Client: What is the target, and where does the antibody sit on it?

Consultant: It is uL24, a protein of the large ribosomal subunit, here from an archaeon. The modelled site joins a lysine-rich helix (K35, K36, K37, Y38), a loop (L104 to E107) and the C-terminal stretch (E109 to K118), so greasy residues lie among charges of both signs. Nothing here is measured in a lab: structures are modelled, and each effect is judged by how favorably a structure predictor rates the interface.

Client: Which sequences do we start from?

Consultant: Residues are numbered sequentially along each chain.

Target: MVTSSQPRKQRKYRYNAPLHIKSKFMTANLSEDLKKKYSKRSARVIVGDVVKIMRGDHAGTEGKVREVDVKREHVTVEGVSVAKADGKEEARPIHPSNLMITKLNLEDEKRVASLERK

Starting Fv, VH then VL: VH: QVQLVQSGAEVKKPGSSVKVSCKASGYTFTSYNINWVRQAPGQGLEWMGWINPFNGDTYYNPKFKGRVTITADKSTSTAYMELSSLRSEDTAVYYCARERLGRGLRYWGQGTTVTVSS VL: DIVMTQSPDSLAVSLGERATINCRSSQSEDDLFLRTFLEWYQQKPGQPPKLLIYKASKRASGVPDRFSGSGSGTDFTLTISSLQAEDVAVYYCFHNDVTPATFGGGTKVEIK

Computed backbone of the complex, before any changes:
């Protein structure tokens, strides 16, 4: 991890990092009930998680994660879109820092194992 | 091997309390939640609540909230379920079960019969 | 809270024949999460319940392959493809999420 005090160098390191480092930036807070059950404050967002949008125009909206874009550090959420100039609706990209996970997708055994580690 | 051993049968009077123990062995006690399930004679299974032994957090079935207290003692690897203000309809077999996240209640105690009679 | 309704309440099946048990959720919030947390349990007299199926369709370790689970929408099914004498039991579906977990009412399976 780069420890430079120069913000531009910090942003470049983060942007160019390998995928396993970039995936650390894809975390979102867990709901209070999930924090209690799993003794975790946050988890990496994956497709199929149910999230609540905490900030912005769509704050309070809850939906299932449709896509996760680690390179661009955003996700798309079912039912959350914006109208384009041509009248079409396009899924709105949302940064995980604006999300709270309310239901975890537990199909992936590796994720389950990670959540059981305390 | 994972084992849950419960305390022995109890006969109680209406209005009193009962505290059933569930001693865990063969795994790291704090890594998995303990659920409590009861079954009245000739009836189906009824979920009562769970405890996260790592942090002591609980979640109760609203039917029992206010009468049930679930606790855990890390030093003895033992979970407890206390039911207060007993009534005759609380006559049941009480089970503890270890939860595997996303994989069900694989390991069960042998059950503890609680009889509430005048 | 989700209510899990099982049908039938009891079922008599000849040895070697197929037994089918249904479980319906009162709420269809999301098919994935209903399936992810849907479990089936077998209980014989005087014994604690035994996990058969988790995630709606995955057999627990040591469960014979004649047991299978499936589901679509709010409807889930446990199938015993060829009933054996030792399969006489009461079967429960169970929704096991962070919200209040809920058992179905049970289905008693007997030899016809």
């Amino acid at each position: 991890m780069v420890t430079s005090s120069q913000p531009r160098k910090q942003r470049k390191y983060r942007y160019n990092a390998p995928l396993h480092i970039k995936s650390k930036f894809m975390t979102a807070n867990l709901s209070e009930d999930l924090k209690k059950k799993y003794s975790k404050r946050s988890a990496r967002v994956i497709v199929g998680d149910v999230v609540k949008i905490m900030r912005g125009d769509h704050a309070g909206t809850e939906g299932k994660v449709r896509e996760v874009d680690v390179k661009r550090e955003h996700v798309t959420v079912e039912g959350v879109s914006v109208a384009k100039a041509d009248g079409k609706e396009e899924a709105r990209p949302i940064h995980p820092s604006n999300l709270m996970i309310t239901k975890l997708n537990l199909e992936d055994e590796k994720r389950v194992a990670s959540l059981e580690r305390k | 091997q994972v084992q849950l051993v419960q305390s022995g049968a109890e006969v109680k009077k209406p209005g009193s309390s009962v505290k059933v123990s569930c001693k865990a062995s063969g795994y790291t006690f704090t890594s998995y939640n303990i659920n409590w399930v009861r079954q009245a004679p000739g009836q189906g299974l009824e979920w009562m609540g769970w405890i996260n032994p790592f942090n002591g957090d609980t979640y109760y079935n609203p039917k029992f909230k206010g009468r049930v207290t679930i606790t855990a003692d890390k030093s003895t690897s033992t979970a407890y379920m206390e039911l207060s203000s007993l009534r005759s309809e609380d006559t049941a077999v009480y089970y503890c079960a270890r939860e595997r996240l996303g994989r069900g209640l694989r390991y069960w105690g042998q059950g503890t019969t609680v009889t509430v009679s005048s | 809270d989700i209510v899990m309704t099982q049908s039938p309440d009891s079922l008599a099946v000849s040895l070697g024949e197929r037994a089918t048990i249904n479980c319906r959720s009162s709420q269809s919030e999301d098919d994935l999460f209903l399936r992810t947390f849907l479990e089936w349990y077998q209980q014989k007299p005087g014994q604690p319940p035994k996990l058969l199926i988790y995630k709606a369709s995955k057999r627990a370790s040591g469960v014979p392959d004649r047991f299978s689970g499936s589901g679509s929408g709010t409807d889930f099914t446990l199938t015993i493809s060829s009933l054996q004498a030792e399969d006489v039991a009461v079967y429960y579906c169970f929704h096991n999420d962070v919200t209040p977990a809920t058992f179905g009412g049970g289905t008693k399976v007997e030899i016809k």

This is the first working design. VH covers the helix and C-terminal stretch, while VL covers the loop and nearby strands.

Client: The first trial combines VH F54→Y, R100→F and G102→S with VL F37→I. What happens?

Consultant: The set is predicted to strongly destabilize the complex, so the working design stays. In it, VH F54 (CDR-H2) lies against target S39 and K118, VH R100 (CDR-H3) forms a salt bridge with target E116, and VL F37 (CDR-L1) covers target L106. VH G102 only grazes L106. The variant has no reliable modelled pose, so its contacts cannot explain the drop or single out a mutation.

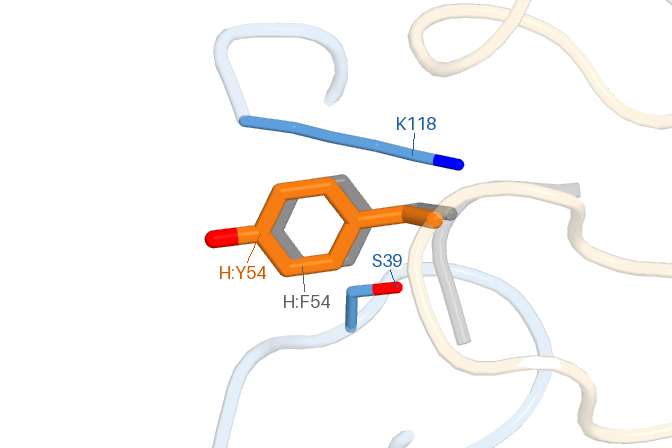
VH F54→Y near target S39 and K118, with the old side chain gray, the new one orange and the target's residues blue. In every panel, a dashed line is a polar contact in that particular model; a bond that most other predictions lack is treated as absent in the text.

Client: What about VH Y32→F, R100→I and L101→I, with VL E29→D?

Consultant: Together they are predicted to destabilize the complex, and none is kept. VH L101 (CDR-H3) fills a greasy patch of target Y38, L106, V112 and L115; isoleucine loses L106 and L115 but gains a backbone H-bond to E116. I100 loses the salt bridge to E116, and VL D29 loses the one to target K103, perhaps because aspartate is shorter than glutamate. VH position 32 merely grazes E116 either way. The shares cannot be separated.

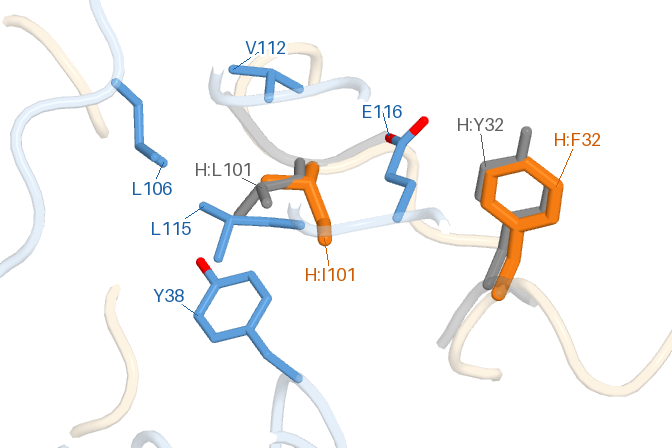
VH Y32→F and L101→I near target Y38, L106, V112, L115 and E116.

Client: Next, VH D57→E with R100→Y?

Consultant: A large loss: the pair is predicted to strongly destabilize the complex, and the working design is unchanged. VH D57 (CDR-H2) rests on target K36, an acid beside a base, while R100 pairs with E116. Glutamate keeps the negative charge, so charge alone does not account for the result. With no dependable pose for the variant, the cause stays open.

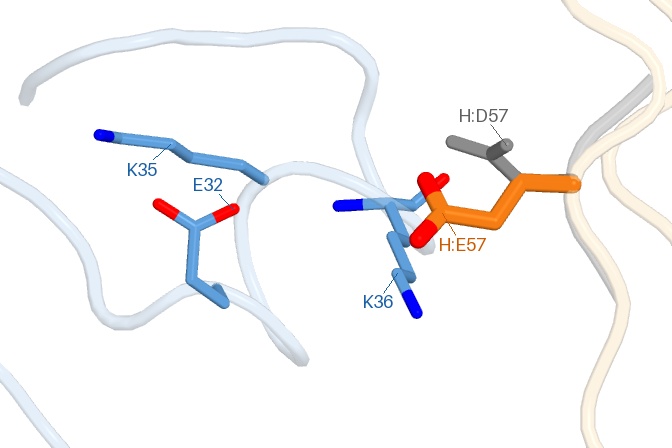
VH D57→E, laid onto the earlier design's pose, near target E32, K35 and K36.

Client: And VL F37→N by itself?

Consultant: It is predicted to leave stability about the same, so F37 stays. Asparagine gives up the phenylalanine's packing on target L106 and finds no lasting contact. Nearby, VL R35 gains a salt bridge with target E107, which may offset the loss, while T36 trades its H-bond to E107 for packing.

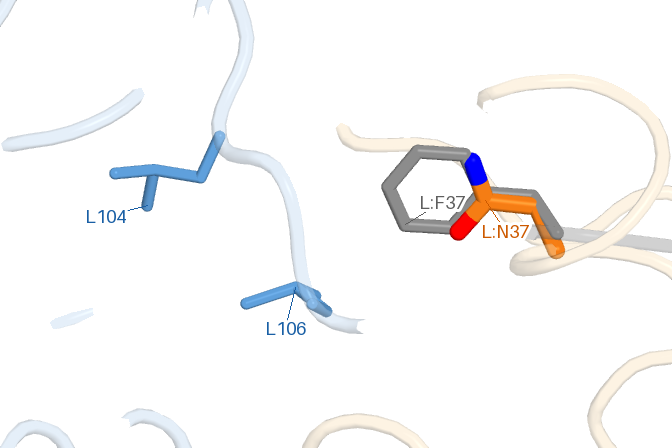
VL F37→N near target L104 and L106.

Client: Then VH Y32→S, N52→D and D57→G, plus VL F37→V?

Consultant: Again the complex is predicted to be strongly destabilized, and nothing carries forward. In the working design, the VH N52 side chain (CDR-H2) H-bonds to the backbone of target K36 and K37 and to S39. D57 lies on K36, F37 covers L106, and Y32 hardly meets E116. The new pose is too uncertain to read, so these contacts show what was at stake, not what failed.

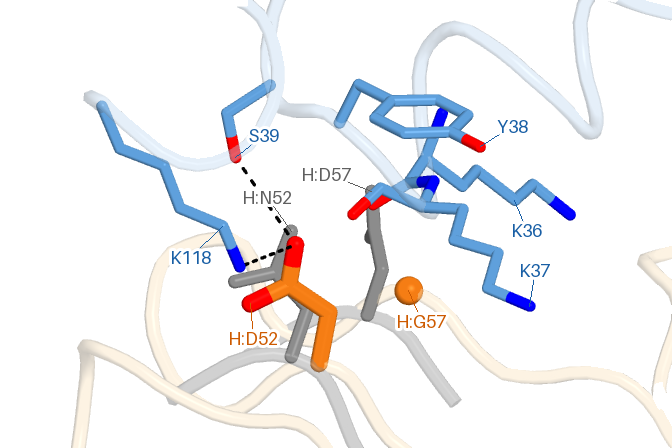
VH N52→D and D57→G near target K36, K37, Y38, S39 and K118.

Client: How does VH S31→G with VL T36→Q fare?

Consultant: This pair is predicted to stabilize the complex, and both mutations enter the working design. VL T36 (CDR-L1) H-bonds to target E107; the Q36 side chain instead H-bonds to the backbone of L104 and L106 and packs on L106. Glutamine's longer polar side chain plausibly suits this loop. VH G31 (CDR-H1) gains a backbone H-bond to target R117, where S31 only skims K118. The trial does not divide the credit.

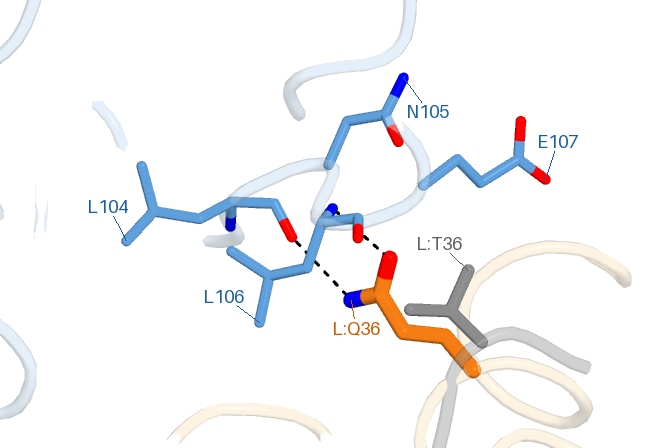
VL T36→Q near target L104, N105, L106 and E107.

Client: On that new working design, what does VH G31→Q do?

Consultant: Little change is predicted in the complex's stability, so G31 remains. Q31 exchanges the backbone H-bond to target R117 for one to K118, and its side chain H-bonds to the backbone of E116. VH N52 also gains an H-bond to K118. The added polar contacts seem to bring no net benefit.

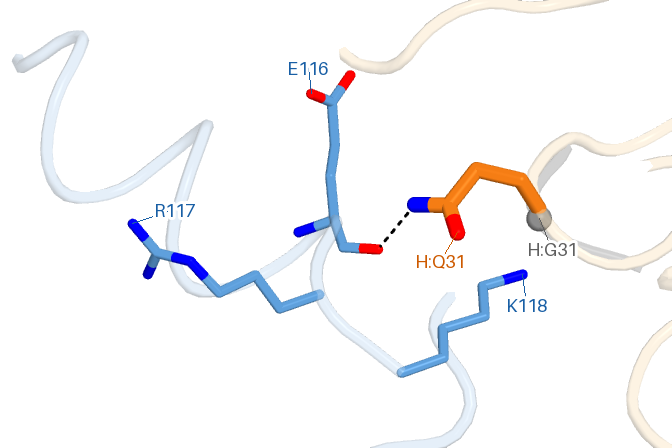
VH G31→Q near target E116, R117 and K118.

Client: And VH R100→K alone?

Consultant: Stability is predicted to hold roughly level, and R100 is retained. Lysine is also positive, yet the salt bridge with target E116 shrinks to a slight touch. That suggests this charge pair contributes little to the predicted stability.

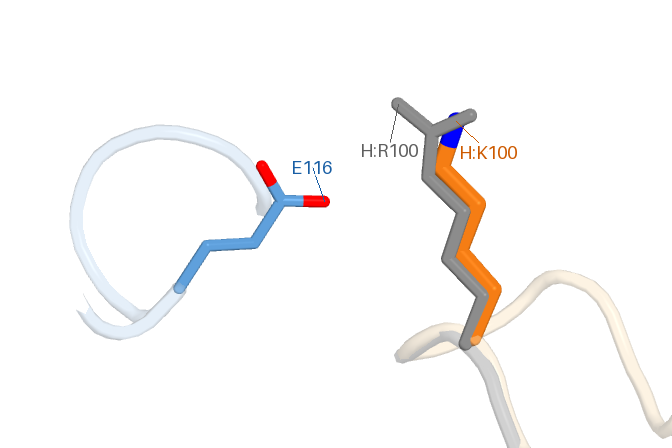
VH R100→K near target E116.

Client: What if VH takes Y32→H, N33→P, F54→K and L101→I together?

Consultant: No clear shift in stability is predicted, and the working design stands. P33 (CDR-H1) loses the asparagine's side-chain H-bonds to the backbone of target K37 and to R117, keeping only packing on K37. K54 sits near K118, a like charge. On the other side, H32 now packs on E116, and I101 loses V112 but gains a backbone H-bond to E116. Gains and losses may cancel, so this does not show each mutation to be harmless.

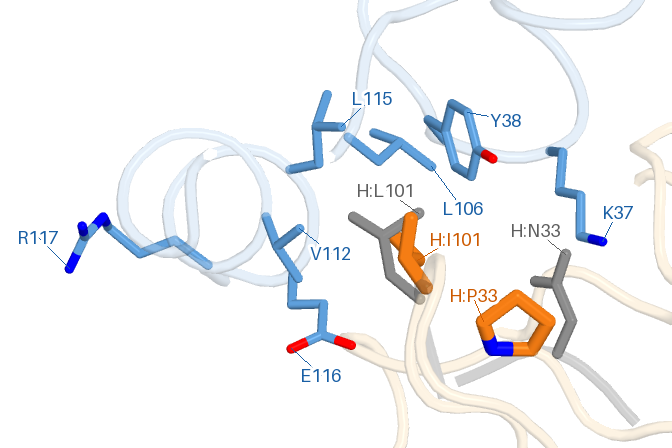
VH N33→P and L101→I near target K37, Y38, L106, V112, L115, E116 and R117.

Client: Now VH Y32→Q with VL L32→H, F33→R and K55→V?

Consultant: The combination is predicted to destabilize the complex and is dropped. VL F33 (CDR-L1) packs on target V50, K103 and L104; R33 loses L104 and puts a positive charge beside K103, a likely burden. H32 loses the leucine's packing on N105 and E107. V55 (CDR-L2) gives up the lysine's H-bond to the L106 backbone and its salt bridge with E109. VH Q32 makes only slight contact, as Y32 does. New VH arginine contacts do not rescue the set.

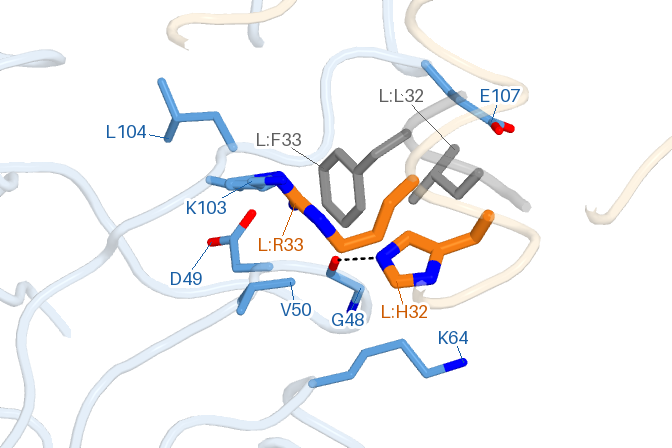
VL L32→H and F33→R near target G48, D49, V50, K64, K103, L104 and E107.

Client: What does VH F54→E do alone?

Consultant: It is predicted to stabilize the complex and joins the working design. F54 packs on target S39 and R117; E54 H-bonds to S39 and still packs on R117. An acid plausibly suits this basic, polar corner better than an aromatic ring. VH N52 also gains an H-bond to R117, and N55 one to the K36 backbone. Here the gain belongs to one mutation.

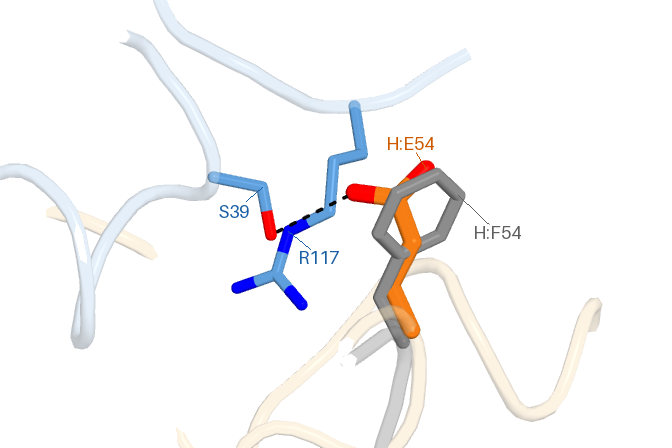
VH F54→E near target S39 and R117.

Client: Next come VH T30→V and R103→Y, with VL E29→N and K55→I?

Consultant: As a group they are predicted to destabilize the complex, so the working design is kept. VH Y103 (CDR-H3) swaps a salt bridge with target E109 for packing on V112. VL N29 loses its salt bridge with K103, and I55 loses both the E109 salt bridge and the H-bond to the L106 backbone. VH V30 loses a backbone H-bond to R117. Replacing three charged side chains with uncharged ones probably leaves target charges unanswered, though no single share is known.

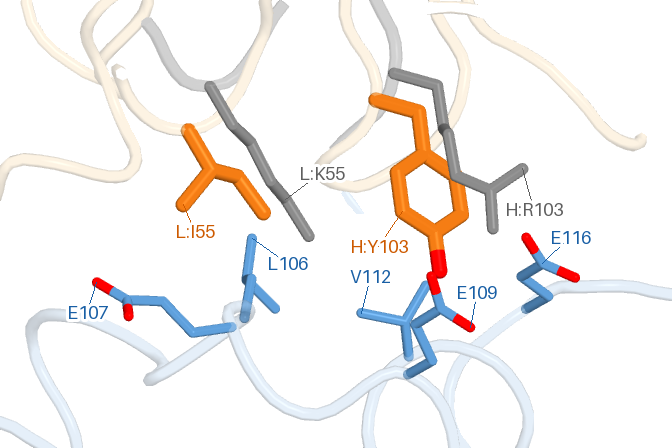
VH R103→Y and VL K55→I near target L106, E107, E109, V112 and E116.

Client: And VH G31→S and R100→E, alongside VL V98→I and P100→S?

Consultant: The four are predicted to stabilize the complex, and all carry forward. VH S31 packs on target R117, which G31 scarcely meets. E100 abandons the salt bridge with E116 and has no lasting contact. VL I98 (CDR-L3) keeps D33, L34 and K37 but loses Y38, while position 100 touches nothing steadily before or after. VL T99 gains packing on D33. These modest shifts do not clearly explain the gain.

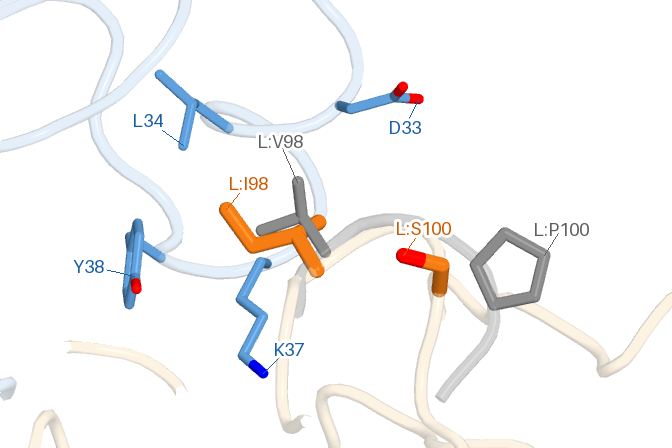
VL V98→I and P100→S near target D33, L34, K37 and Y38.

Client: From there, VH R103→K with VL I98→V?

Consultant: Predicted stability is essentially unchanged, and neither mutation is adopted. K103 loses the arginine's salt bridges with target E109 and E116, V98 loses L34, and VL K55 loses its salt bridge with E109. The contacts alone would suggest a loss, so they do not explain the level result.

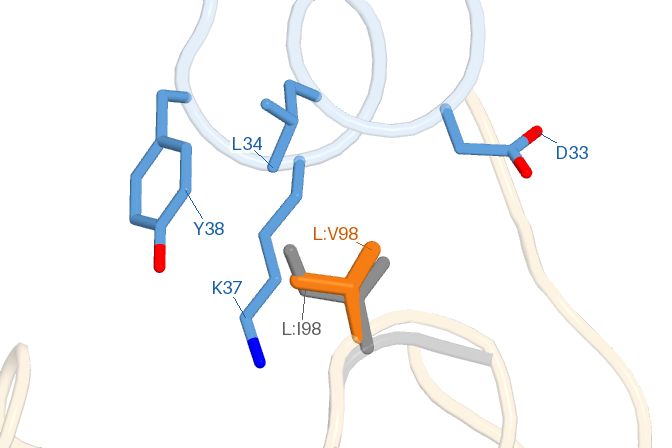
VL I98→V near target D33, L34, K37 and Y38.

Client: And VH Y32→I with G102→F?

Consultant: The pair is predicted to destabilize the complex, so both are rejected. F102 (CDR-H3) packs on target Y38, L106, V112 and L115, but neighboring L101 loses L106 and V112. The bulky ring probably competes for the same greasy patch. I32 hardly touches R117, much like Y32, though its share is not isolated.

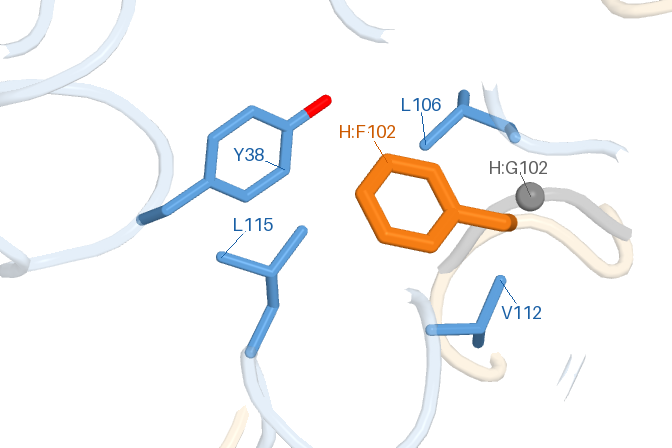
VH G102→F near target Y38, L106, V112 and L115.

Client: That completes the trials. Which design is best overall?

Consultant: The working design left by the VH G31→S, R100→E and VL V98→I, P100→S trial. It also keeps VH F54→E and VL T36→Q; VH position 31 is back to serine. It is predicted to be far more stable in complex than the start, with a confidently modelled interface.

Final Fv, VH then VL: VH: QVQLVQSGAEVKKPGSSVKVSCKASGYTFTSYNINWVRQAPGQGLEWMGWINPENGDTYYNPKFKGRVTITADKSTSTAYMELSSLRSEDTAVYYCAREELGRGLRYWGQGTTVTVSS VL: DIVMTQSPDSLAVSLGERATINCRSSQSEDDLFLRQFLEWYQQKPGQPPKLLIYKASKRASGVPDRFSGSGSGTDFTLTISSLQAEDVAVYYCFHNDITSATFGGGTKVEIK

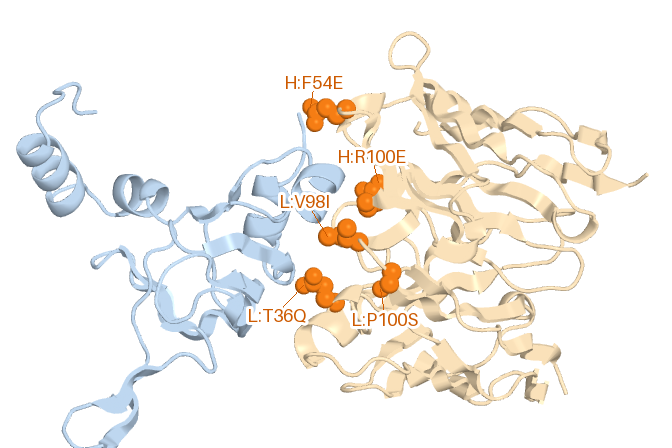
The whole final complex, with the target pale blue, the binder pale orange and the side chains that differ from the start shown as orange spheres.

Client: So what does this target want from a binder?

Consultant: The predictions favor a greasy VH L101 in the Y38, L106, V112 and L115 patch, with small G102 beside it. Isoleucine at 101 gives mixed results in company. Around the helix, they favor polar N52 and acidic D57, though their replacements were tested only in groups. VH 54 has the clearest lesson: glutamate suits the S39 and R117 corner.

VH 100 tolerates lysine and appears as glutamate in the best design, but phenylalanine, tyrosine and isoleucine occur only in destabilized sets. At VH 103, a basic residue looks safer than tyrosine.

On VL, the predictions favor acidic E29 facing K103, aromatic F33, polar Q36 along the loop backbone, basic K55 near E109 and an aliphatic residue at 98. What to avoid, with doubt because the mutations came in groups, is a positive charge at VL 33 beside K103, or greasy replacements for K55.